# Interface edits in a minibinder against a DUF218 domain-containing protein

Target, a DUF218 domain-containing protein from Bacillales: MPHPFDSITQFIFAESDTLPADVILVPGGSHPQLMEKAASLYHEKMARYILPSGGTNPRVEKTEWAFLQQIGIANGIPDFAILKEEHAQNTYENARYSLKVLQQKEILFRKVILVCKAWHARRALLTYQAIFP

Starting binder, 87 residues: GLKSEEEEYYAAKGFFGYVALNPDLEKKFKDFKKRLKSLSKEEQHKELIDFIKAAIKELDEEEADEDDKEDKKDYRKLLEKLLKAVQ

Backbone model:
């Protein structure tokens, strides 16, 4: 039964039905909730790898990647499942450098899950879609 | 099944699923969905308005990088437009 509320909230939050994927991508950020959600998806077996991406940022002590990785470990993600991208300074570089990491690690993928804040979602999705094959 | 515009957009790209986070609102949304059928149409309408207002409040309270400020501004305008449409 279609309800206006369901359509509106899915549009506002820019969500899709979560289907199993090969990798979870997190395009930067300094919000713990990003990796908390990624960890939840990982534990539901929605992907084998998580790739947080992000370099230096005044709001974090080291890099966005290091901050996100620390949260992932604290939420039970094993170290080997967290891939590393630690140089990106913007969303374009998040996508470009993340693709390079996956290629260098020879991680094959057909489907990815992008985890981001709601207000970042449209820009992040459009950017990643333009760069990923 | 009927496709939404959102499903057609994802099918055209073929390989992306995504999750956009508003964690406090996500919980409220799930709780609301469980109660949805027991609510009157008037109650559903009021809850929708309250939900959109809560989304705007959460947006205004979140910090963002300089690069993200325009995205937040555009998203806020979208939420305000939606609020006007449902009131």
């Amino acid at each position: 039964m279609p309800h206006p509320f369901d359509s509106i909230t899915q549009f506002i939050f820019a969500e899709s039905d979560t289907l199993p994927a090969d990798v979870i991508l997190v395009p930067g950020g300094s919000h713990p909730q990003l990796m908390e959600k990624a960890a939840s998806l990982y534990h539901e077996k929605m992907a084998r790898y998580i790739l947080p991406s992000g370099g230096t940022n005044p709001r974090v002590e080291k890099t966005e990647w290091a901050f996100l990785q620390q949260i992932g470990i604290a939420n039970g993600i094993p170290d080997f499942a967290i891939l590393k991208e630690e140089h990106a300074q913007n969303t374009y570089e998040n996508a470009r450098y993340s693709l390079k990491v996956l290629q260098q690690k020879e991680i094959l993928f057909r489907k990815v899950i992008l985890v981001c804040k709601a207000w970042h979602a449209r820009r992040a999705l459009l950017t990643y879609q333009a760069i990923f094959p | 099944g009927l496709k939404s515009e959102e499903e057609e957009y994802y099918a055209a790209k073929g390989f992306f699923g995504y999750v956009a986070l508003n964690p406090d609102l996500e919980k409220k949304f799930k709780d609301f969905k469980k109660r949805l059928k027991s609510l009157s149409k008037e109650e559903q309408h009021k809850e929708l308005i309250d939900f959109i207002k809560a989304a705007i409040k959460e947006l205004d309270e979140e910090e963002a990088d300089e690069d993200d400020k325009e995205d937040k501004k555009d998203y806020r305008k979208l939420l305000e437009k939606l609020l006007k449409a449902v009131q």

In the starting model, binder residues 16–21 formed a strand paired with the target backbone between V112 and A118. The binder's helices covered a hydrophobic surface formed by target F5, I8, F11, I12 and F13, and reached target W119 and R123.

All structures were computed, and each effect on binding was a judgement drawn from the modelled interface rather than a measurement. Each mutant was built on and compared with the template, meaning the best design up to that point.

## The paired strand and surrounding helices

The F29R mutant was predicted to bind the target more avidly than the starting design, and became the template. In the binder's second helix, F29 had rested against target F5 and T9. In a shifted pose, the arginine lay against target F13 and formed a salt bridge with E15, which may have outweighed its proximity to the positive K37.

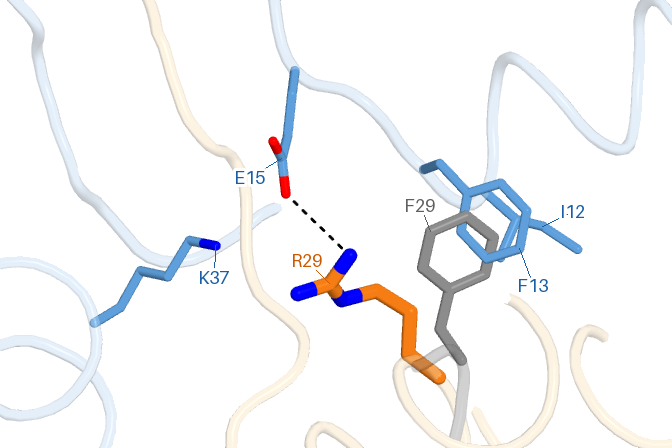
F29R beside target I12, F13, E15 and K37, with the old binder overlaid on the new pose, the old side chain gray, the new one orange and target residues blue. The close-ups each come from a single predicted structure, whose polar contacts are dashed; the text counts only contacts that most of the models share.

Modelled binding after A20I deteriorated sharply. On the binder strand, A20 had touched target A118 and shared a backbone hydrogen bond with A14. Isoleucine instead met target K37 and V115 as the pose moved, suggesting that a branched side chain did not fit the alanine's space.

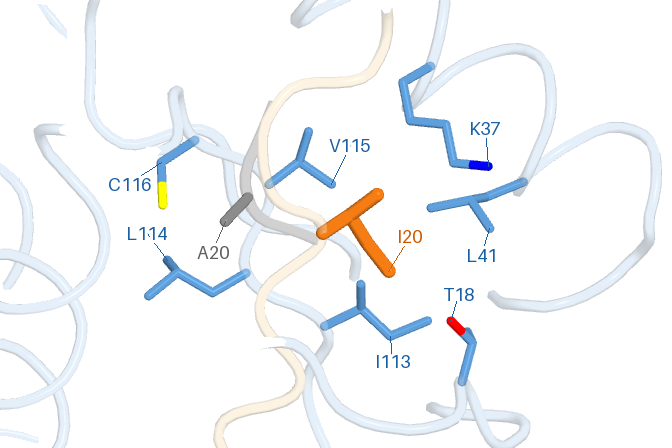
A20I with target K37, L41 and I113 through C116.

The K72A and Y75Q double mutant seemingly had far lower predicted affinity than the template. Both original residues, in the fourth helix, had leaned on target W119, and the tyrosine also on A118. The mutant could not be placed reliably on the target. Loss of cover around the tryptophan was a plausible cause, though the two edits could not be separated.

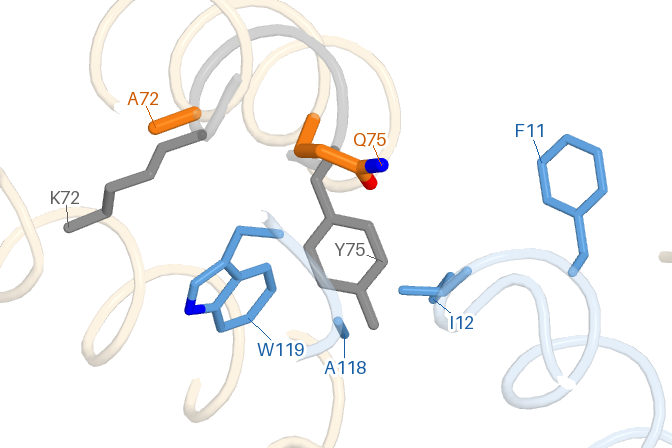
Y75Q and K72A with target F11, I12, A118 and W119.

Carrying E6D and E26L, the design was expected to be a much weaker binder than the template. Position 6, in the first helix, kept its contact with target F11, while position 26, in the second, went from having no steady partner to touching target Q33. Binder A11 lost a hydrogen bond to target Q129, but the contacts did not readily explain so large a decline.

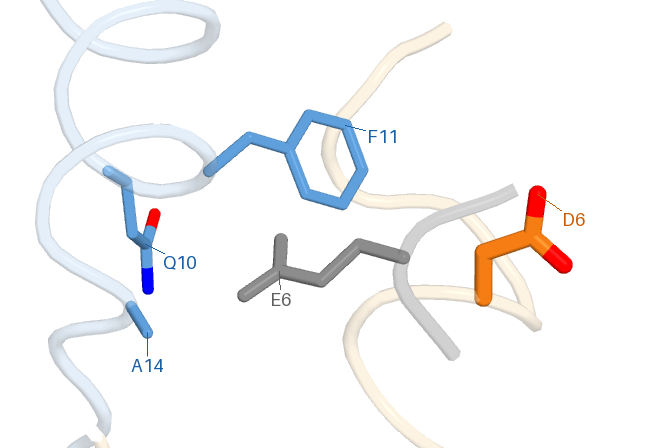
E6D next to target Q10, F11 and A14.

The mutant combining L59V and D67E was computed to bind more tightly than the template, and both edits were carried forward. Valine preserved the third helix's contact with target W119. In the fourth helix, D67 had only grazed target R123, whereas glutamate formed a salt bridge with it, hydrogen-bonded to T91 and touched N90. The longer acid's reach offered a likely explanation, although neither edit was tested alone.

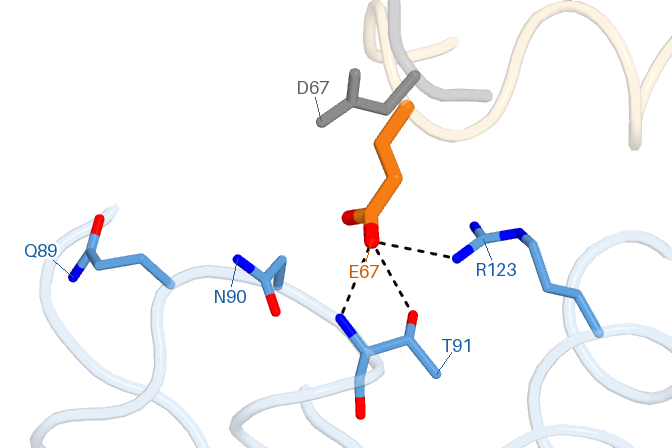
D67E with target Q89, N90, T91 and R123.

## The strand glycine and the surface around target W119

After G17Y, predicted binding deteriorated. Binder G17 had made backbone hydrogen bonds with target V112 and L114. In the altered pose, tyrosine contacted target A14, E15, L114 and L125 and bonded to S16 instead. A ring at this position apparently forced the strand out of its original pairing.

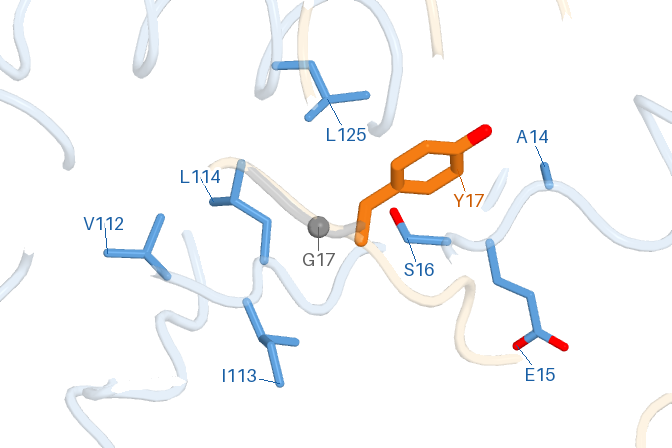
G17Y among target A14, E15, S16, V112, L114 and L125.

The computed affinity of the D71L mutant was far below the template's. D71, in the binder's fourth helix, had formed a salt bridge with target R123. Leucine still touched the arginine but could not pair with its charge, implying that nonpolar contact was a poor substitute here.

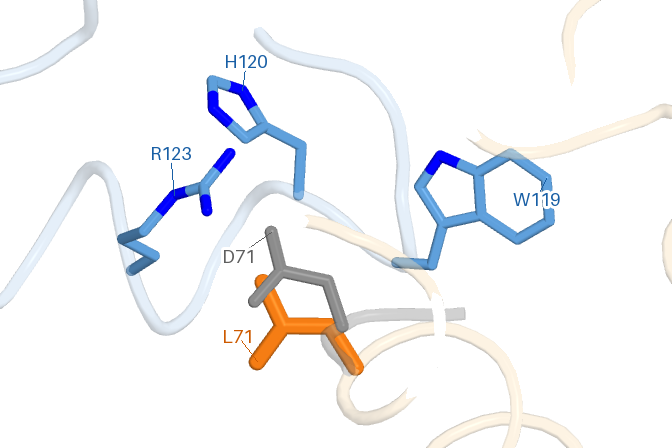
D71L near target W119, H120 and R123.

With V59M, the binder was predicted to be about as strong as the template, which kept its valine. Methionine contacted target W119, as valine and leucine had. The end of the third helix thus appeared to tolerate hydrophobic side chains of different lengths.

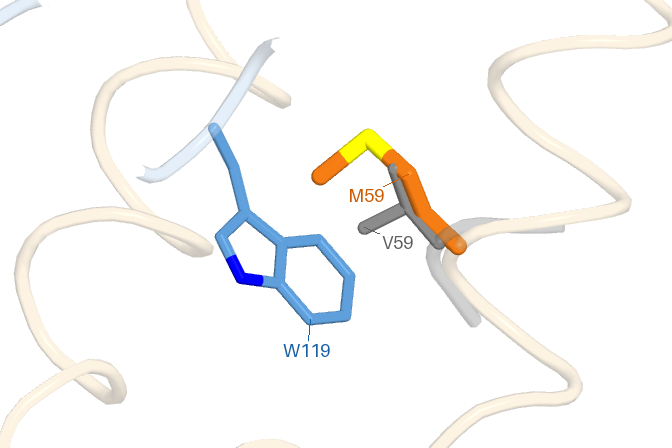
V59M beside target W119.

The L36A and Y75F double mutant was expected to bind less avidly than the template. Alanine gave up the second-helix leucine's contact with target F13. Phenylalanine retained target A118 and W119 and added I12 and F13, but the pose shifted and the binder's first helix lost contacts. Either the shortened side chain or the missing hydroxyl could have been responsible.

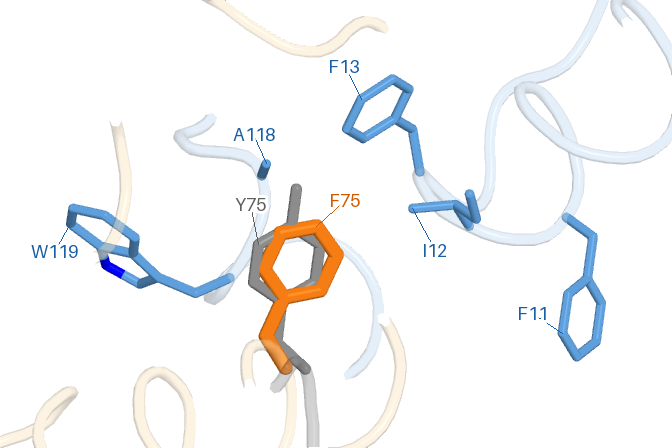
Y75F with target F11, I12, F13, A118 and W119.

Modelled binding declined after G17F. The glycine's backbone bonds to target V112 and L114 disappeared, the binder moved, and phenylalanine made only glancing contact with target S16, V112 and L125. Together with G17Y, this suggested that the paired strand left no room for an aromatic ring here.

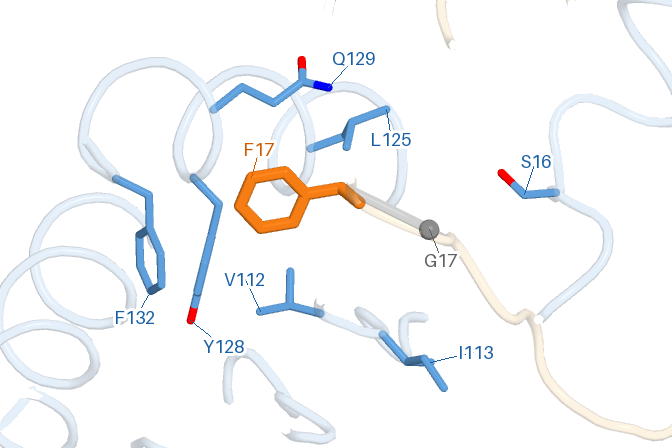
G17F with target S16, V112, L125, Y128 and F132.

## The target's N-terminal helix, the strand and its flanking loops

The E6L mutant's predicted affinity was higher than the template's, and the edit was retained. Binder E6 had touched target F11 and A14, whereas leucine settled against S7, I8 and F11. Binder K3 also gained contact with target S7. A nonpolar side chain probably suited this largely hydrophobic helix face better than an acid did.

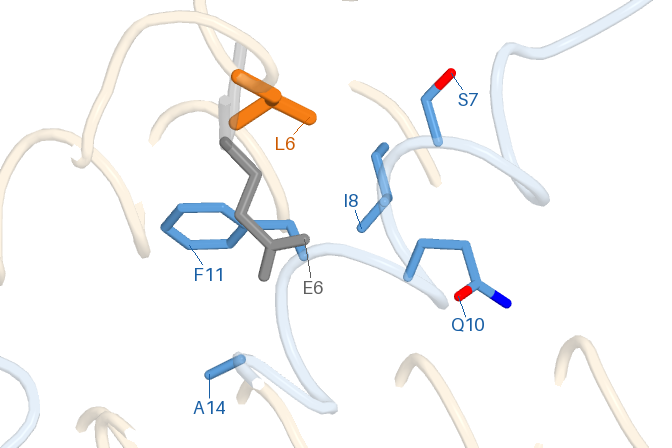
E6L with target S7, I8, Q10, F11 and A14.

Carrying A20L and R29Y, the binder was modelled as far weaker than the template. In a shifted pose, leucine lost the alanine's contacts with target A14 and A118. Tyrosine stayed against target F13 and hydrogen-bonded to T9, but gave up the salt bridge to E15. The result echoed A20I, although the lost charge pair may also have contributed.

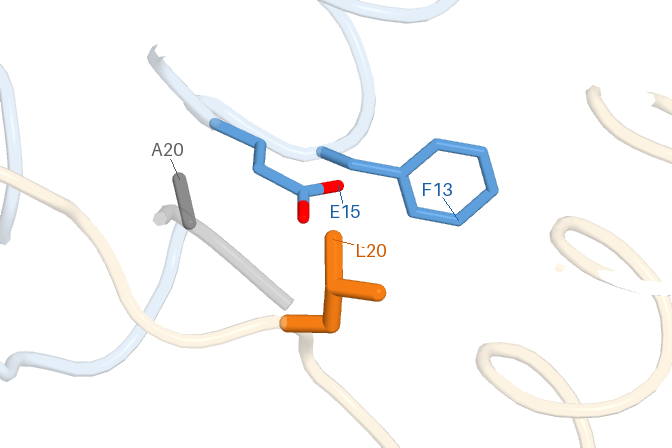
A20L near target F13 and E15, with the old binder overlaid on the new pose.

The Y10W and L21D double mutant was predicted to bind much less avidly than the template. Y10, in the loop before the binder strand, had contacted target F11, A121, R122 and L125 and hydrogen-bonded to the A118 backbone. With the pose changed, tryptophan reached only target F11 and A14. On the strand, aspartate lost the leucine's packing with target Q33, L34 and K37 and its backbone bonds to C116 and A118. Either disruption could have accounted for the drop.

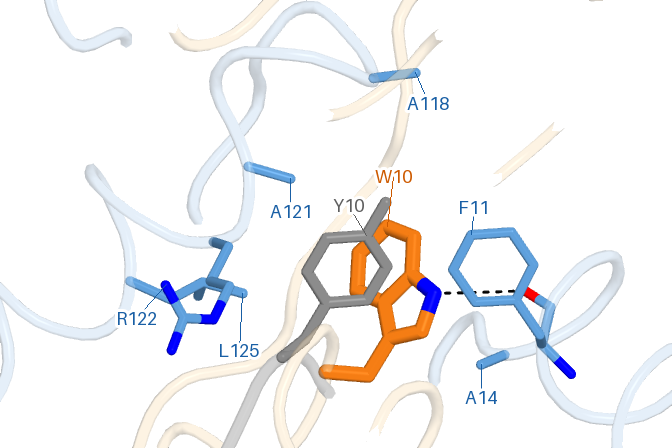
Y10W with target F11, A14, A118, A121, R122 and L125.

Computed binding after Y18Q deteriorated markedly. This strand tyrosine had lain against target A14, E15, S16 and L125, pairing its backbone with S16. Glutamine merely brushed target E15 and L114, and binder Y10 also lost contacts, so the ring may have supported the neighbouring loop as well as the strand.

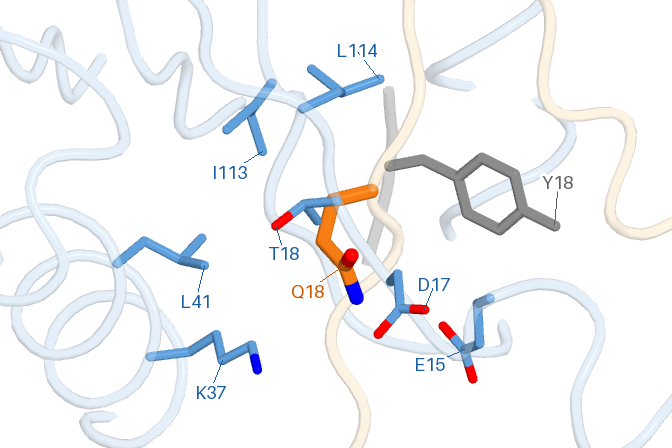
Y18Q with target E15, D17, T18, K37 and L114.

The H45L mutant's predicted affinity seemed about the same as the template's, and the edit was not kept. Histidine and leucine each touched target F5 from the third helix, with no changes elsewhere. This contact apparently accepted either side chain.

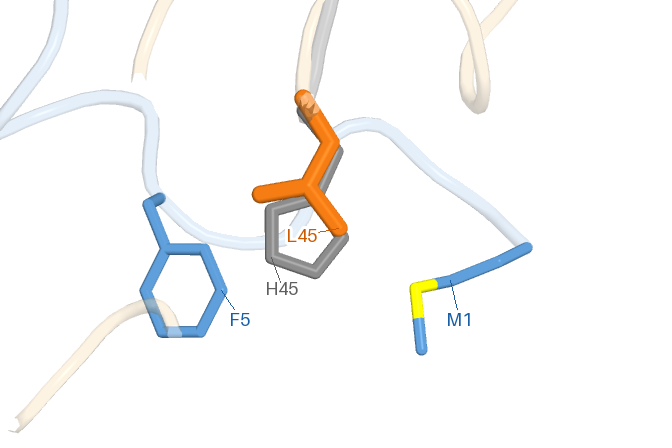
H45L beside target M1 and F5.

With F15R and L21M, the binder was expected to be much weaker than the template. Just before the strand, arginine kept the backbone bond to target V112 but exchanged packing against R110 and K111 for hydrogen bonds to the F109 and P133 backbones. Methionine preserved the strand pairing but lost target Q33. Poorer packing at either end of the strand might have been the cause.

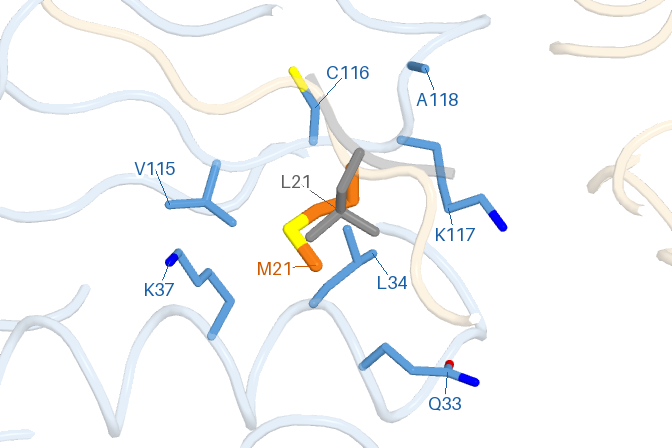
L21M with target Q33, L34, K37, C116 and A118.

The Y10M mutant was computed to bind far less tightly than the template. Methionine retained only target F11, losing A121, R122, L125 and the hydrogen bond to A118. As tryptophan had also failed to reproduce these contacts, the site appeared to favor tyrosine's particular combination of ring and hydroxyl.

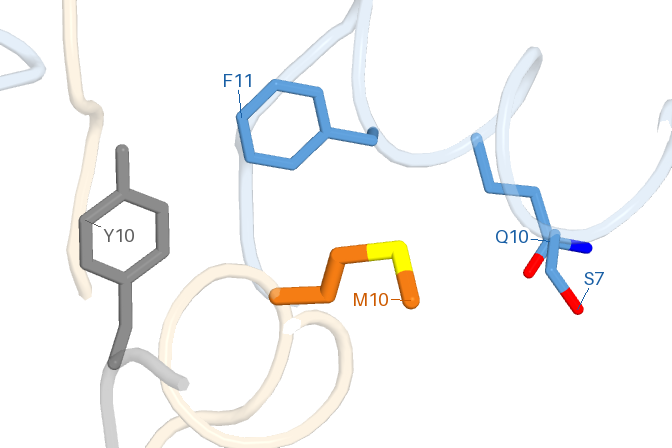
Y10M near target S7, Q10 and F11, with the old binder overlaid on the new pose.

Predicted binding fell steeply after P23S. In the loop following the binder strand, proline had nestled against target H31, Q33 and K117, with a backbone hydrogen bond to Q33. Serine scarcely reached target Q33. Both the ring's packing surface and its stiffening of the loop may have mattered.

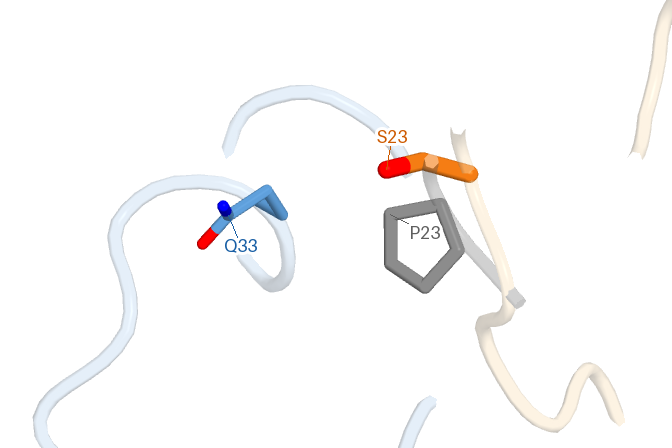
P23S beside target Q33, with the old binder overlaid on the new pose.

## The whole interface

The best design combined E6L, F29R, L59V and D67E. Its interface was modelled with confidence, and it was predicted to bind far better than the starting design.

Final binder: GLKSELEEYYAAKGFFGYVALNPDLEKKRKDFKKRLKSLSKEEQHKELIDFIKAAIKEVDEEEADEEDKEDKKDYRKLLEKLLKAVQ

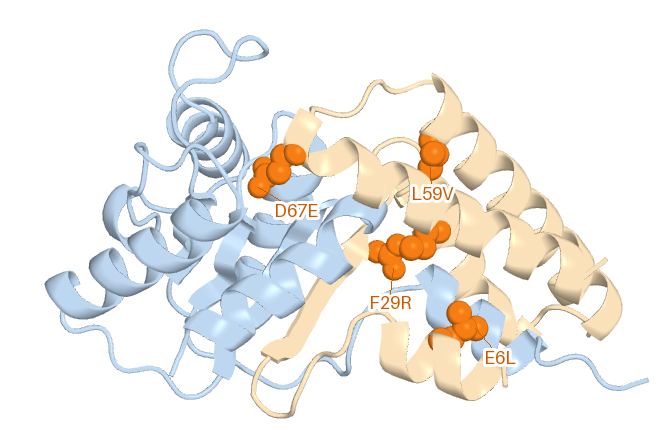
The final complex, with the target pale blue, the binder pale orange and the side chains changed by E6L, F29R, L59V and D67E as orange spheres.

The predictions favored a binder strand paired with target V112 through A118, with small residues at binder positions 17 and 20, tyrosine at 18 and leucine at 21. In the flanking loops, they favored Y10 between target F11 and L125, and P23 against target Q33.

On the binder's helices, the preferred design placed leucine at 6 against target I8 and F11, arginine at 29 opposite target E15, and acids at 67 and 71 beside target R123. Binder K72, Y75 and a hydrophobic residue at 59 covered target W119. Positions 45 and 59 allowed some variation.

The predictions argued most directly against bulk at binder positions 17 and 20, removal of the charge at 71, and replacement of Y10, Y18 or P23. The changes tried at 15, 21, 26, 36, 72 and 75 also warranted caution, though they were assessed only in double mutants.